The target is a Sarcocystidae protein annotated as "Helicase, DEAD/DEAH family protein, related", possibly a single domain of it.

Target sequence: MASVPVSSCLPGAPSGLVDWTRHMGEDDSTEVYRFAQWPIERKIVFFWSPLSIAFTNLKPVVPGHVLLVPKRVVPNFRHLTDAEVKDLFASARLVASLLTSKYKADSYAITLQDGRDSGQTVSHVHLHILPRFQGDLERKPGVDREEQKPRTRDDMADEATALREWMVHLSRSKTETYS

Starting binder sequence: SDDEDRLSVRIVLEFRRDRDAPDPDAFRPVFAEITFYNGAEEAVAGPLALMFEILPIDPSDVIERHR

Here is the predicted structure of the unmutated complex.
Amino acid sequence: MASVPVSSCLPGAPSGLVDWTRHMGEDDSTEVYRFAQWPIERKIVFFWSPLSIAFTNLKPVVPGHVLLVPKRVVPNFRHLTDAEVKDLFASARLVASLLTSKYKADSYAITLQDGRDSGQTVSHVHLHILPRFQGDLERKPGVDREEQKPRTRDDMADEATALREWMVHLSRSKTETYS
Amino acid sequence: SDDEDRLSVRIVLEFRRDRDAPDPDAFRPVFAEITFYNGAEEAVAGPLALMFEILPIDPSDVIERHR
Repeated sequence: MASVPVSSCLPGAPSGLVDWTRHMGEDDSTEVYRFAQWPIERKIVFFWSPLSIAFTNLKPVVPGHVLLVPKRVVPNFRHLTDAEVKDLFASARLVASLLTSKYKADSYAITLQDGRDSGQTVSHVHLHILPRFQGDLERKPGVDREEQKPRTRDDMADEATALREWMVHLSRSKTETYS
Repeated sequence: SDDEDRLSVRIVLEFRRDRDAPDPDAFRPVFAEITFYNGAEEAVAGPLALMFEILPIDPSDVIERHR
């Protein structure tokens, strides 16, 4: 017995009127999230929706390369419910807006690798969302490279904190503009 | 059934800010690539690139006449 709130189903306000407060999570939450078999620490999460979370990437290929996943560990796209598909892609659009404003990018990419032969190495549906910069990649975005050095967990947490703070900034600026 | 691995897909979507739009967060699609794979990591269809109809051509001129 689940119902979709009417406000979550309505066309949103223009992109400049996004209610970012709905995506900040709760300060004292003990909710635990997973990416496949790995627990995801809250400190690297920067975006929440009813069915999805976004977190910073261990091996970003460009600044702002993040991952967006359904909260439920689901291996393939076809296993998502209709609600999860809607939530995931609505969230992708919002996360892309956040990233392009934060990193001052004029373009962004969304990449899905669904199934082992497409290069999916983690058995959990995930979208790569990347701000794109002129001349930044000659290859397809989102490809893991074994030579690429992972960054520290502190660097991941710092980026997530900066993105959460940017969301707070956006929520306050737009509210003041339209008040 | 256990045939999930028979059809794998990679999807790449790219969007570019529409500098002529009044909304500073308006983006339009500029590239889509879809590749299907069989169980041998071999691309069996695609990549299907849809960029040539989306890039900076007046949509009102193209939409009603393309394919």

Every structure and binding effect described here is a computer prediction, not a measurement.

## Design 1: Pro47 to His

Pro47, in the binder's first helix, makes no lasting contact with the target. Replacing it with His is predicted to improve binding, and this design becomes the baseline. His47 has no stable contact either, so the interface does not explain the gain. Proline lacks a backbone NH for helical hydrogen bonding, and removing it may steady the helix.

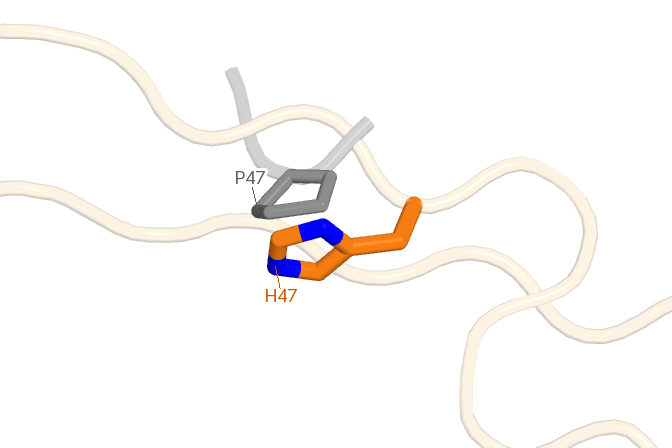
Pro47 to His, with no target residue near enough to draw; close-ups show the old side chain in gray, the new in orange and target residues in blue. Only one of the repeated predictions is pictured each time, with dashes for its possible hydrogen bonds; some don't hold up in repeat predictions, and the text doesn't count them.

## Design 2: Arg19 to Met

The binder's loop residue Arg19 forms a salt bridge with target Asp106. With Met here, computed binding is essentially unchanged, and the baseline stands. Met19 makes no persistent contact, and the binder repositions, moving its Arg6 away from target Arg78. The salt bridge appears dispensable.

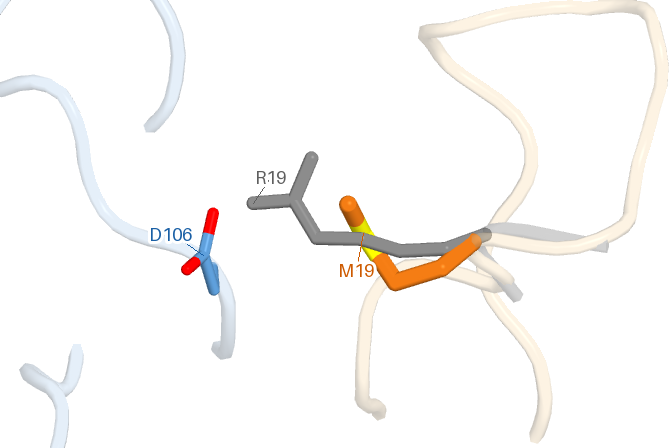
Arg19 to Met, shown with target Asp106.

## Design 3: Arg19 to Glu

This mutation reverses the charge of the same partner of target Asp106. It is predicted to be tolerated, without displacing the baseline. Glu19 does not engage the target. Since positive, neutral and negative residues fare alike, the loop can probably turn its side chain toward solvent.

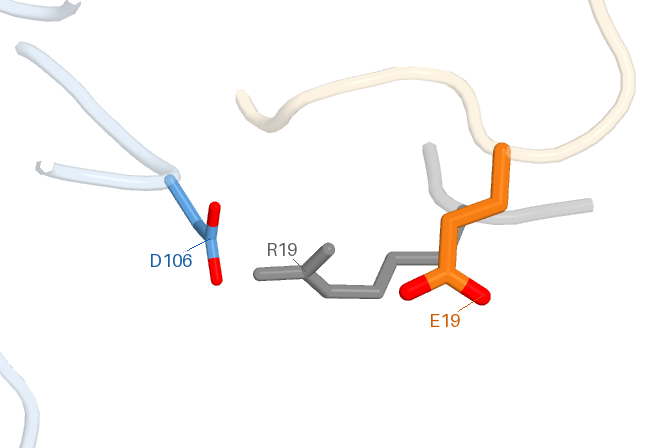
Arg19 to Glu, shown with target Asp106.

## Design 4: Arg6 to Lys

Arg6, in a loop near the binder's N-terminus, lies against target Arg78 despite their like charges. Lys leaves computed binding level and is not retained. The binder shifts, and Lys6 only grazes target Asp117, suggesting that the arginine pairing has little net effect.

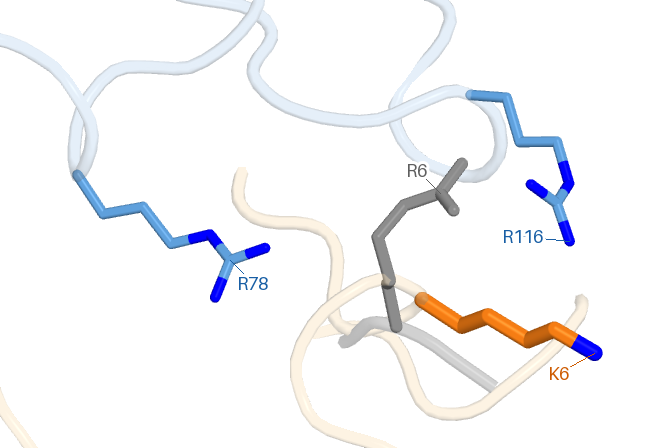
Arg6 to Lys, shown with target Arg78 and Arg116.

## Design 5: Phe27 to Lys

Phe27, on the binder's second strand, rests against target Thr100 and Tyr108. The mutation to Lys is predicted to be severely damaging and is discarded. The binder can no longer be placed on the target with confidence. A flexible, charged chain is probably a poor substitute for a ring that covers nonpolar surface, and the binder's own fold may also suffer.

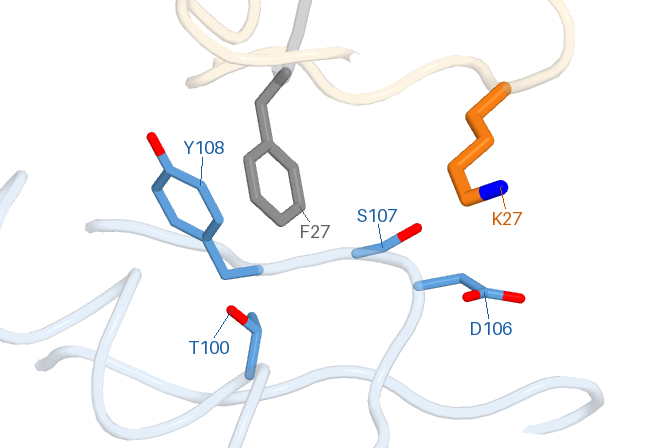
Phe27 to Lys, overlaid on the earlier pose, with target Thr100, Asp106, Ser107 and Tyr108.

## Design 6: Arg17 to Tyr

Arg17, on the binder's first strand, meets target Asp106 through packing, a backbone hydrogen bond and a salt bridge. It also hydrogen-bonds to the backbone of target Ala105. The Tyr variant is expected to be a weaker binder, so Arg stays.

In a shifted pose, Tyr17 keeps the packing and backbone pairing but loses the salt bridge and the bond to Ala105. Those polar interactions likely account for the difference. Two arginines near the same aspartate need not be equally valuable.

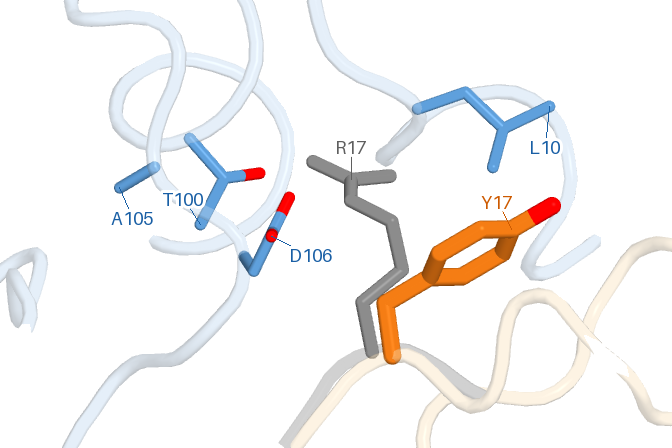
Arg17 to Tyr, shown with target Leu10, Thr100, Ala105 and Asp106.

## Design 7: Ala40 to Lys

Ala40, in the binder's first helix, just brushes target Asp117. Lys is predicted to be neutral and is not kept. The binder moves, and Lys40 finds no regular partner: a nearby opposite charge does not guarantee a salt bridge.

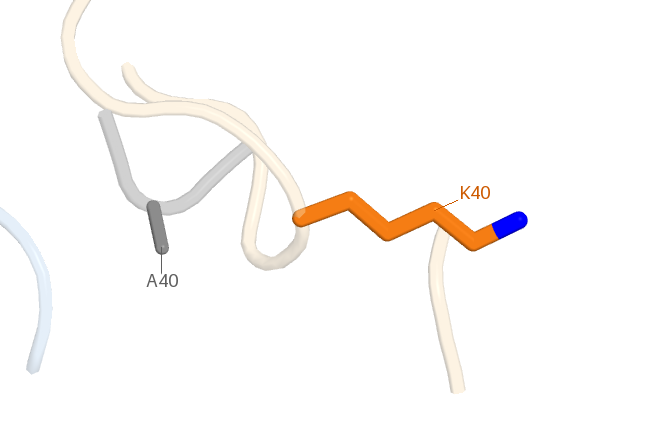
Ala40 to Lys, with the old binder overlaid on the new pose and no target residue near enough to draw.

## Design 8: Asp23 to Asn

The binder's loop residue Asp23 hydrogen-bonds to target Ser15. Computed binding hardly moves with Asn, and the baseline remains. Asn23 makes only glancing contact with target Pro14, while binder Glu14 gains a salt bridge to target Arg139. Either these changes offset each other or neither matters much.

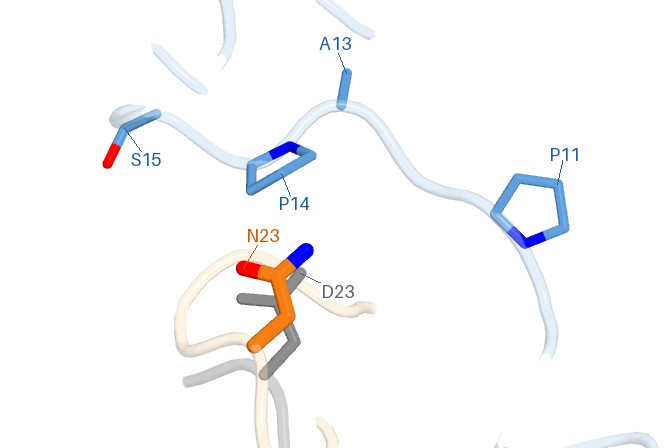
Asp23 to Asn, shown with target Pro11, Ala13, Pro14 and Ser15.

## Design 9: Arg10 to Leu

Arg10, on the binder's first strand, lies against target Gln113. With Leu, computed binding goes up sharply. This design, which also carries His47, becomes the baseline.

Leu10 touches the same glutamine, but the binder settles differently. Its Glu4 backbone now hydrogen-bonds to target Arg78, its Asn38 hydrogen-bonds to target Asp117, and its Val44 meets target Phe77. Binder Arg6 leaves the like-charged target Arg78, and binder Ser8 loses contact with target Ser118. A shorter, uncharged side chain may let the strand and helix seat better, spreading the benefit well beyond the mutated site.

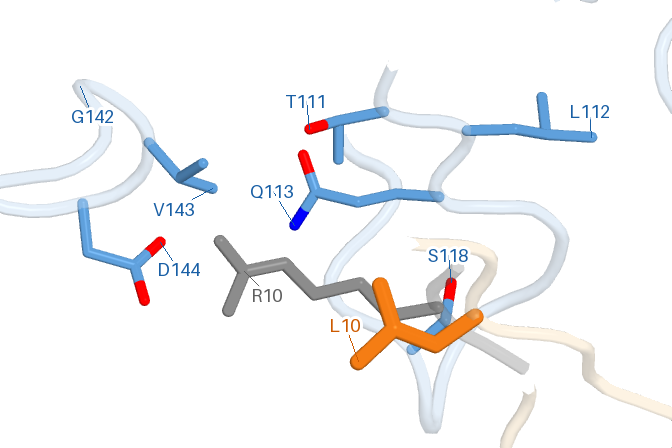
Arg10 to Leu, shown with target Gln113 and surrounding residues including Thr111, Leu112 and Ser118.

## Design 10: Arg16 to Ile

Arg16, further along that binder strand, hydrogen-bonds to target Ser107. The Ile variant is expected to bind about as well and is not adopted. Ile16 only skims target Asp106 and Ser107, while binder Arg6 gains a salt bridge with target Asp117. The lost hydrogen bond seems minor or is compensated.

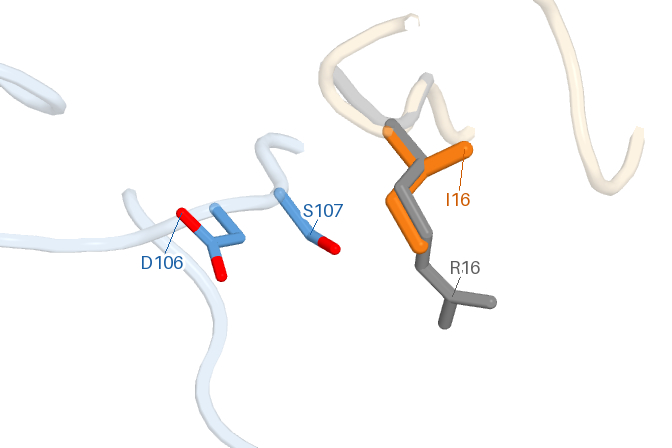
Arg16 to Ile, shown with target Asp106 and Ser107.

## Design 11: Asp23 to Ile

In the current baseline, the binder's Asp23 has no consistent target contact. Ile is predicted to be tolerated but brings no advantage, so Asp stays. It makes marginal contact with target Pro11. Together with the Asn result, this suggests a permissive position at the rim of the interface.

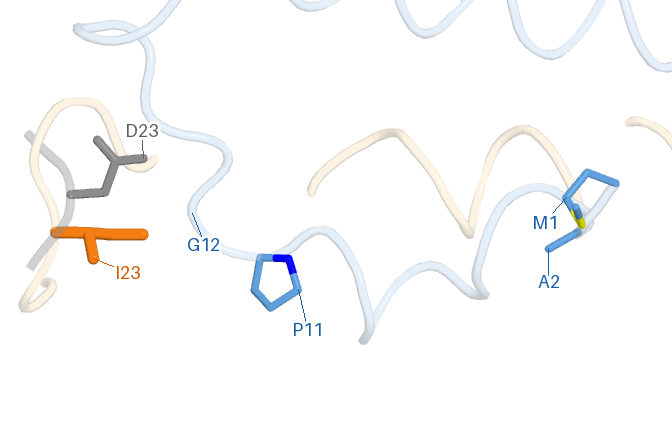
Asp23 to Ile, shown with target Met1, Ala2, Pro11 and Gly12.

## Design 12: Ala43 to Met

Ala43, in the binder's first helix, scarcely reaches target Arg78. Met makes no appreciable difference to computed binding and is left out. The longer chain does lie against that arginine, but covering a flexible, charged residue probably earns little.

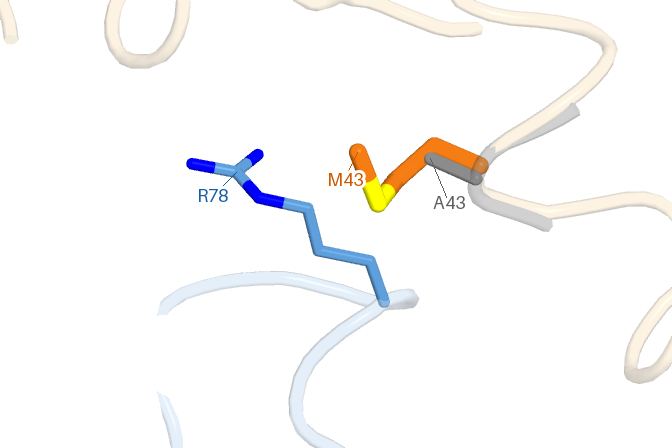
Ala43 to Met, shown with target Arg78.

## Design 13: Leu55 to Lys

Leu55, in the loop after the binder's first helix, nestles against target Phe89, Arg93 and Ile110. Lys is predicted to destabilize the complex greatly, and the baseline is kept.

Lys55 loses these contacts and the binder shifts, giving up the interactions that its Glu4, Asn38 and Val44 gained in Design 9. Added contacts from binder Val9 and Glu14 do not compensate. Leucine likely anchors this end of the helix, whereas lysine would bury a charge beside the target's positive Arg93.

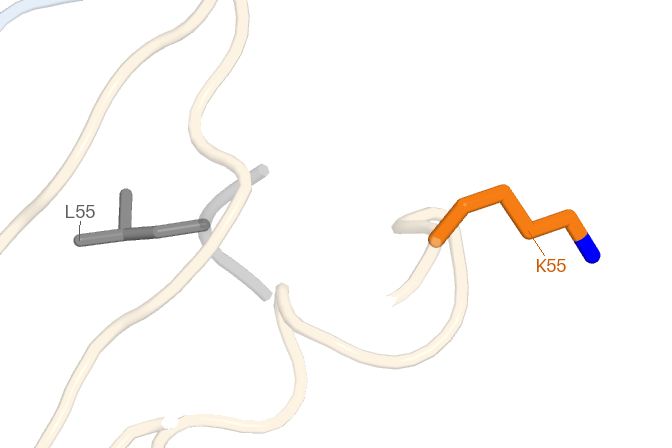
Leu55 to Lys, with the old binder overlaid on the new pose and no target residue near enough to draw.

## Design 14: Asp25 to Glu

The binder's loop residue Asp25 has no sustained target contact. Computed binding holds steady with Glu, which is not carried forward. The extra methylene lets it reach target Pro14, but this peripheral contact apparently adds little.

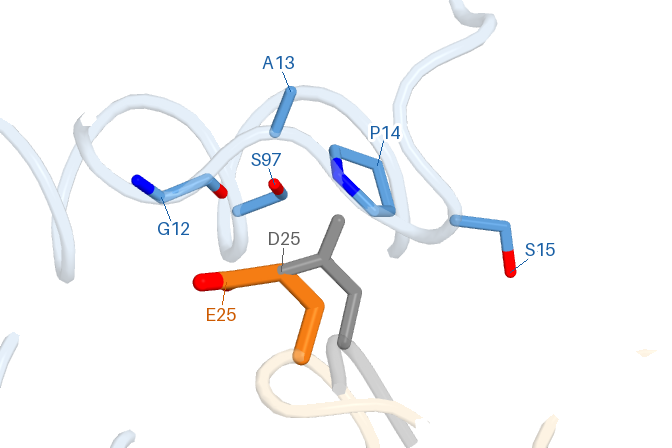
Asp25 to Glu, shown with target Pro14 and with Gly12, Ala13, Ser15 and Ser97.

## Design 15: Ile11 to Gln

Ile11, on the binder's first strand, lies against target Leu112 and pairs with its backbone. The mutation to Gln is predicted to be neutral, leaving the baseline in place. Gln11 preserves both interactions, probably because backbone pairing needs no particular side chain and glutamine's methylenes can still touch the leucine.

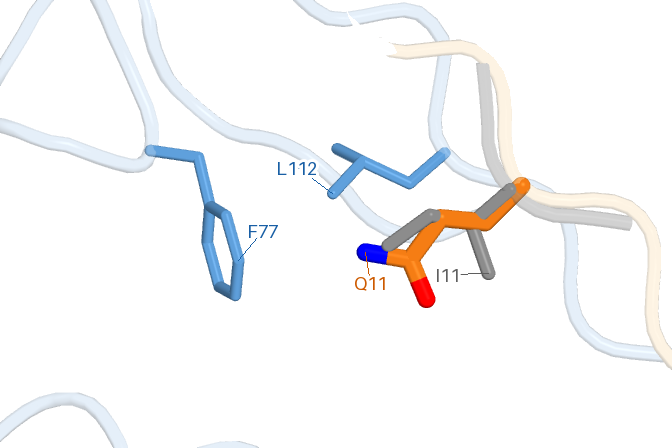
Ile11 to Gln, shown with target Phe77 and Leu112.

## Design 16: His47 to Leu

In the current baseline, binder His47 hydrogen-bonds to the backbone of target Phe77 and Leu80, and contacts both along with Arg78 and Val85. The Leu variant is expected to be a comparable binder, so His stays. Leu47 still touches target Phe77, Arg78 and Val85, though the hydrogen bonds disappear and binder Leu50 loses target Val85. Nonpolar packing can apparently stand in for histidine's polar interactions.

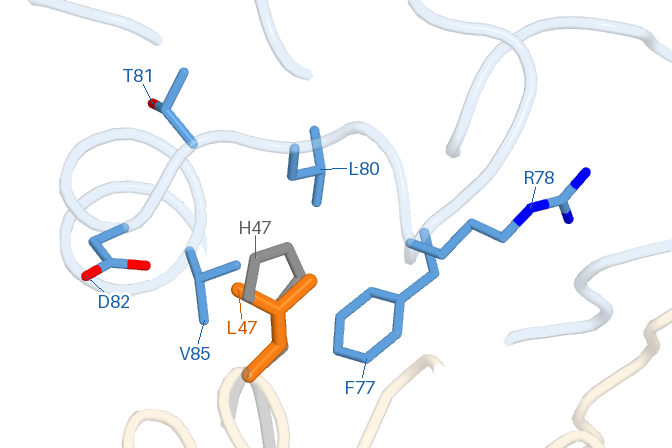
His47 to Leu, shown with target Phe77, Arg78, Leu80, Thr81, Asp82 and Val85.

## What the predictions favor

The best overall is Design 9, combining Pro47 to His with Arg10 to Leu. It is expected to be a much stronger binder than the starting design, and its interface is modelled with confidence.

Final binder sequence: SDDEDRLSVLIVLEFRRDRDAPDPDAFRPVFAEITFYNGAEEAVAGHLALMFEILPIDPSDVIERHR

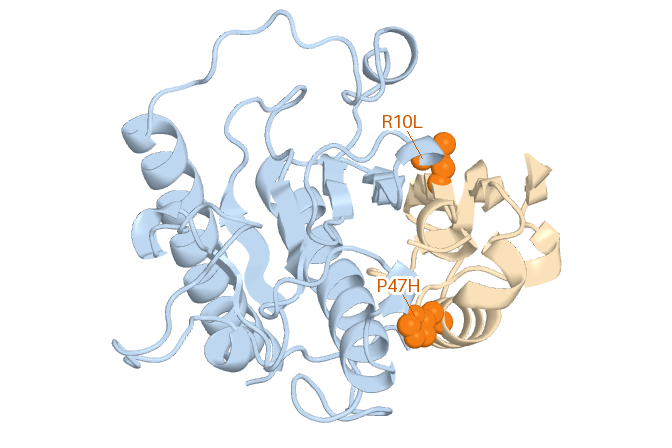
The final complex, with the target in pale blue, the binder in pale orange and the mutated side chains as orange spheres.

The predictions favor a binder that extends the target's sheet. Binder Val9, Ile11, Leu13, Phe15 and Arg17 pair through their backbones with target Asp114, Leu112, Ile110, Tyr108 and Asp106, respectively. Along this strand, Leu is much preferred to Arg at position 10, and position 17 favors Arg over Tyr, likely for its salt bridge to target Asp106. Position 11 accepts either Ile or Gln.

Nonpolar side chains appear to secure this arrangement: binder Phe27 against target Thr100 and Tyr108, and binder Leu55 against target Phe89, Arg93 and Ile110. Lysine should be avoided at both sites. The binder's helix covers the target surface around Phe77, Val85 and Phe89 with Val44, Leu48, Leu50, Met51 and Ile54, although none of these was varied. Its position 47 favors His or Leu, and proline is best avoided there.

The substitutions tried at binder positions 6, 16, 19, 23, 25, 40 and 43 leave computed binding much the same. The predictions reward a well-seated strand and helix with intact nonpolar anchors more than extra contacts around the rim.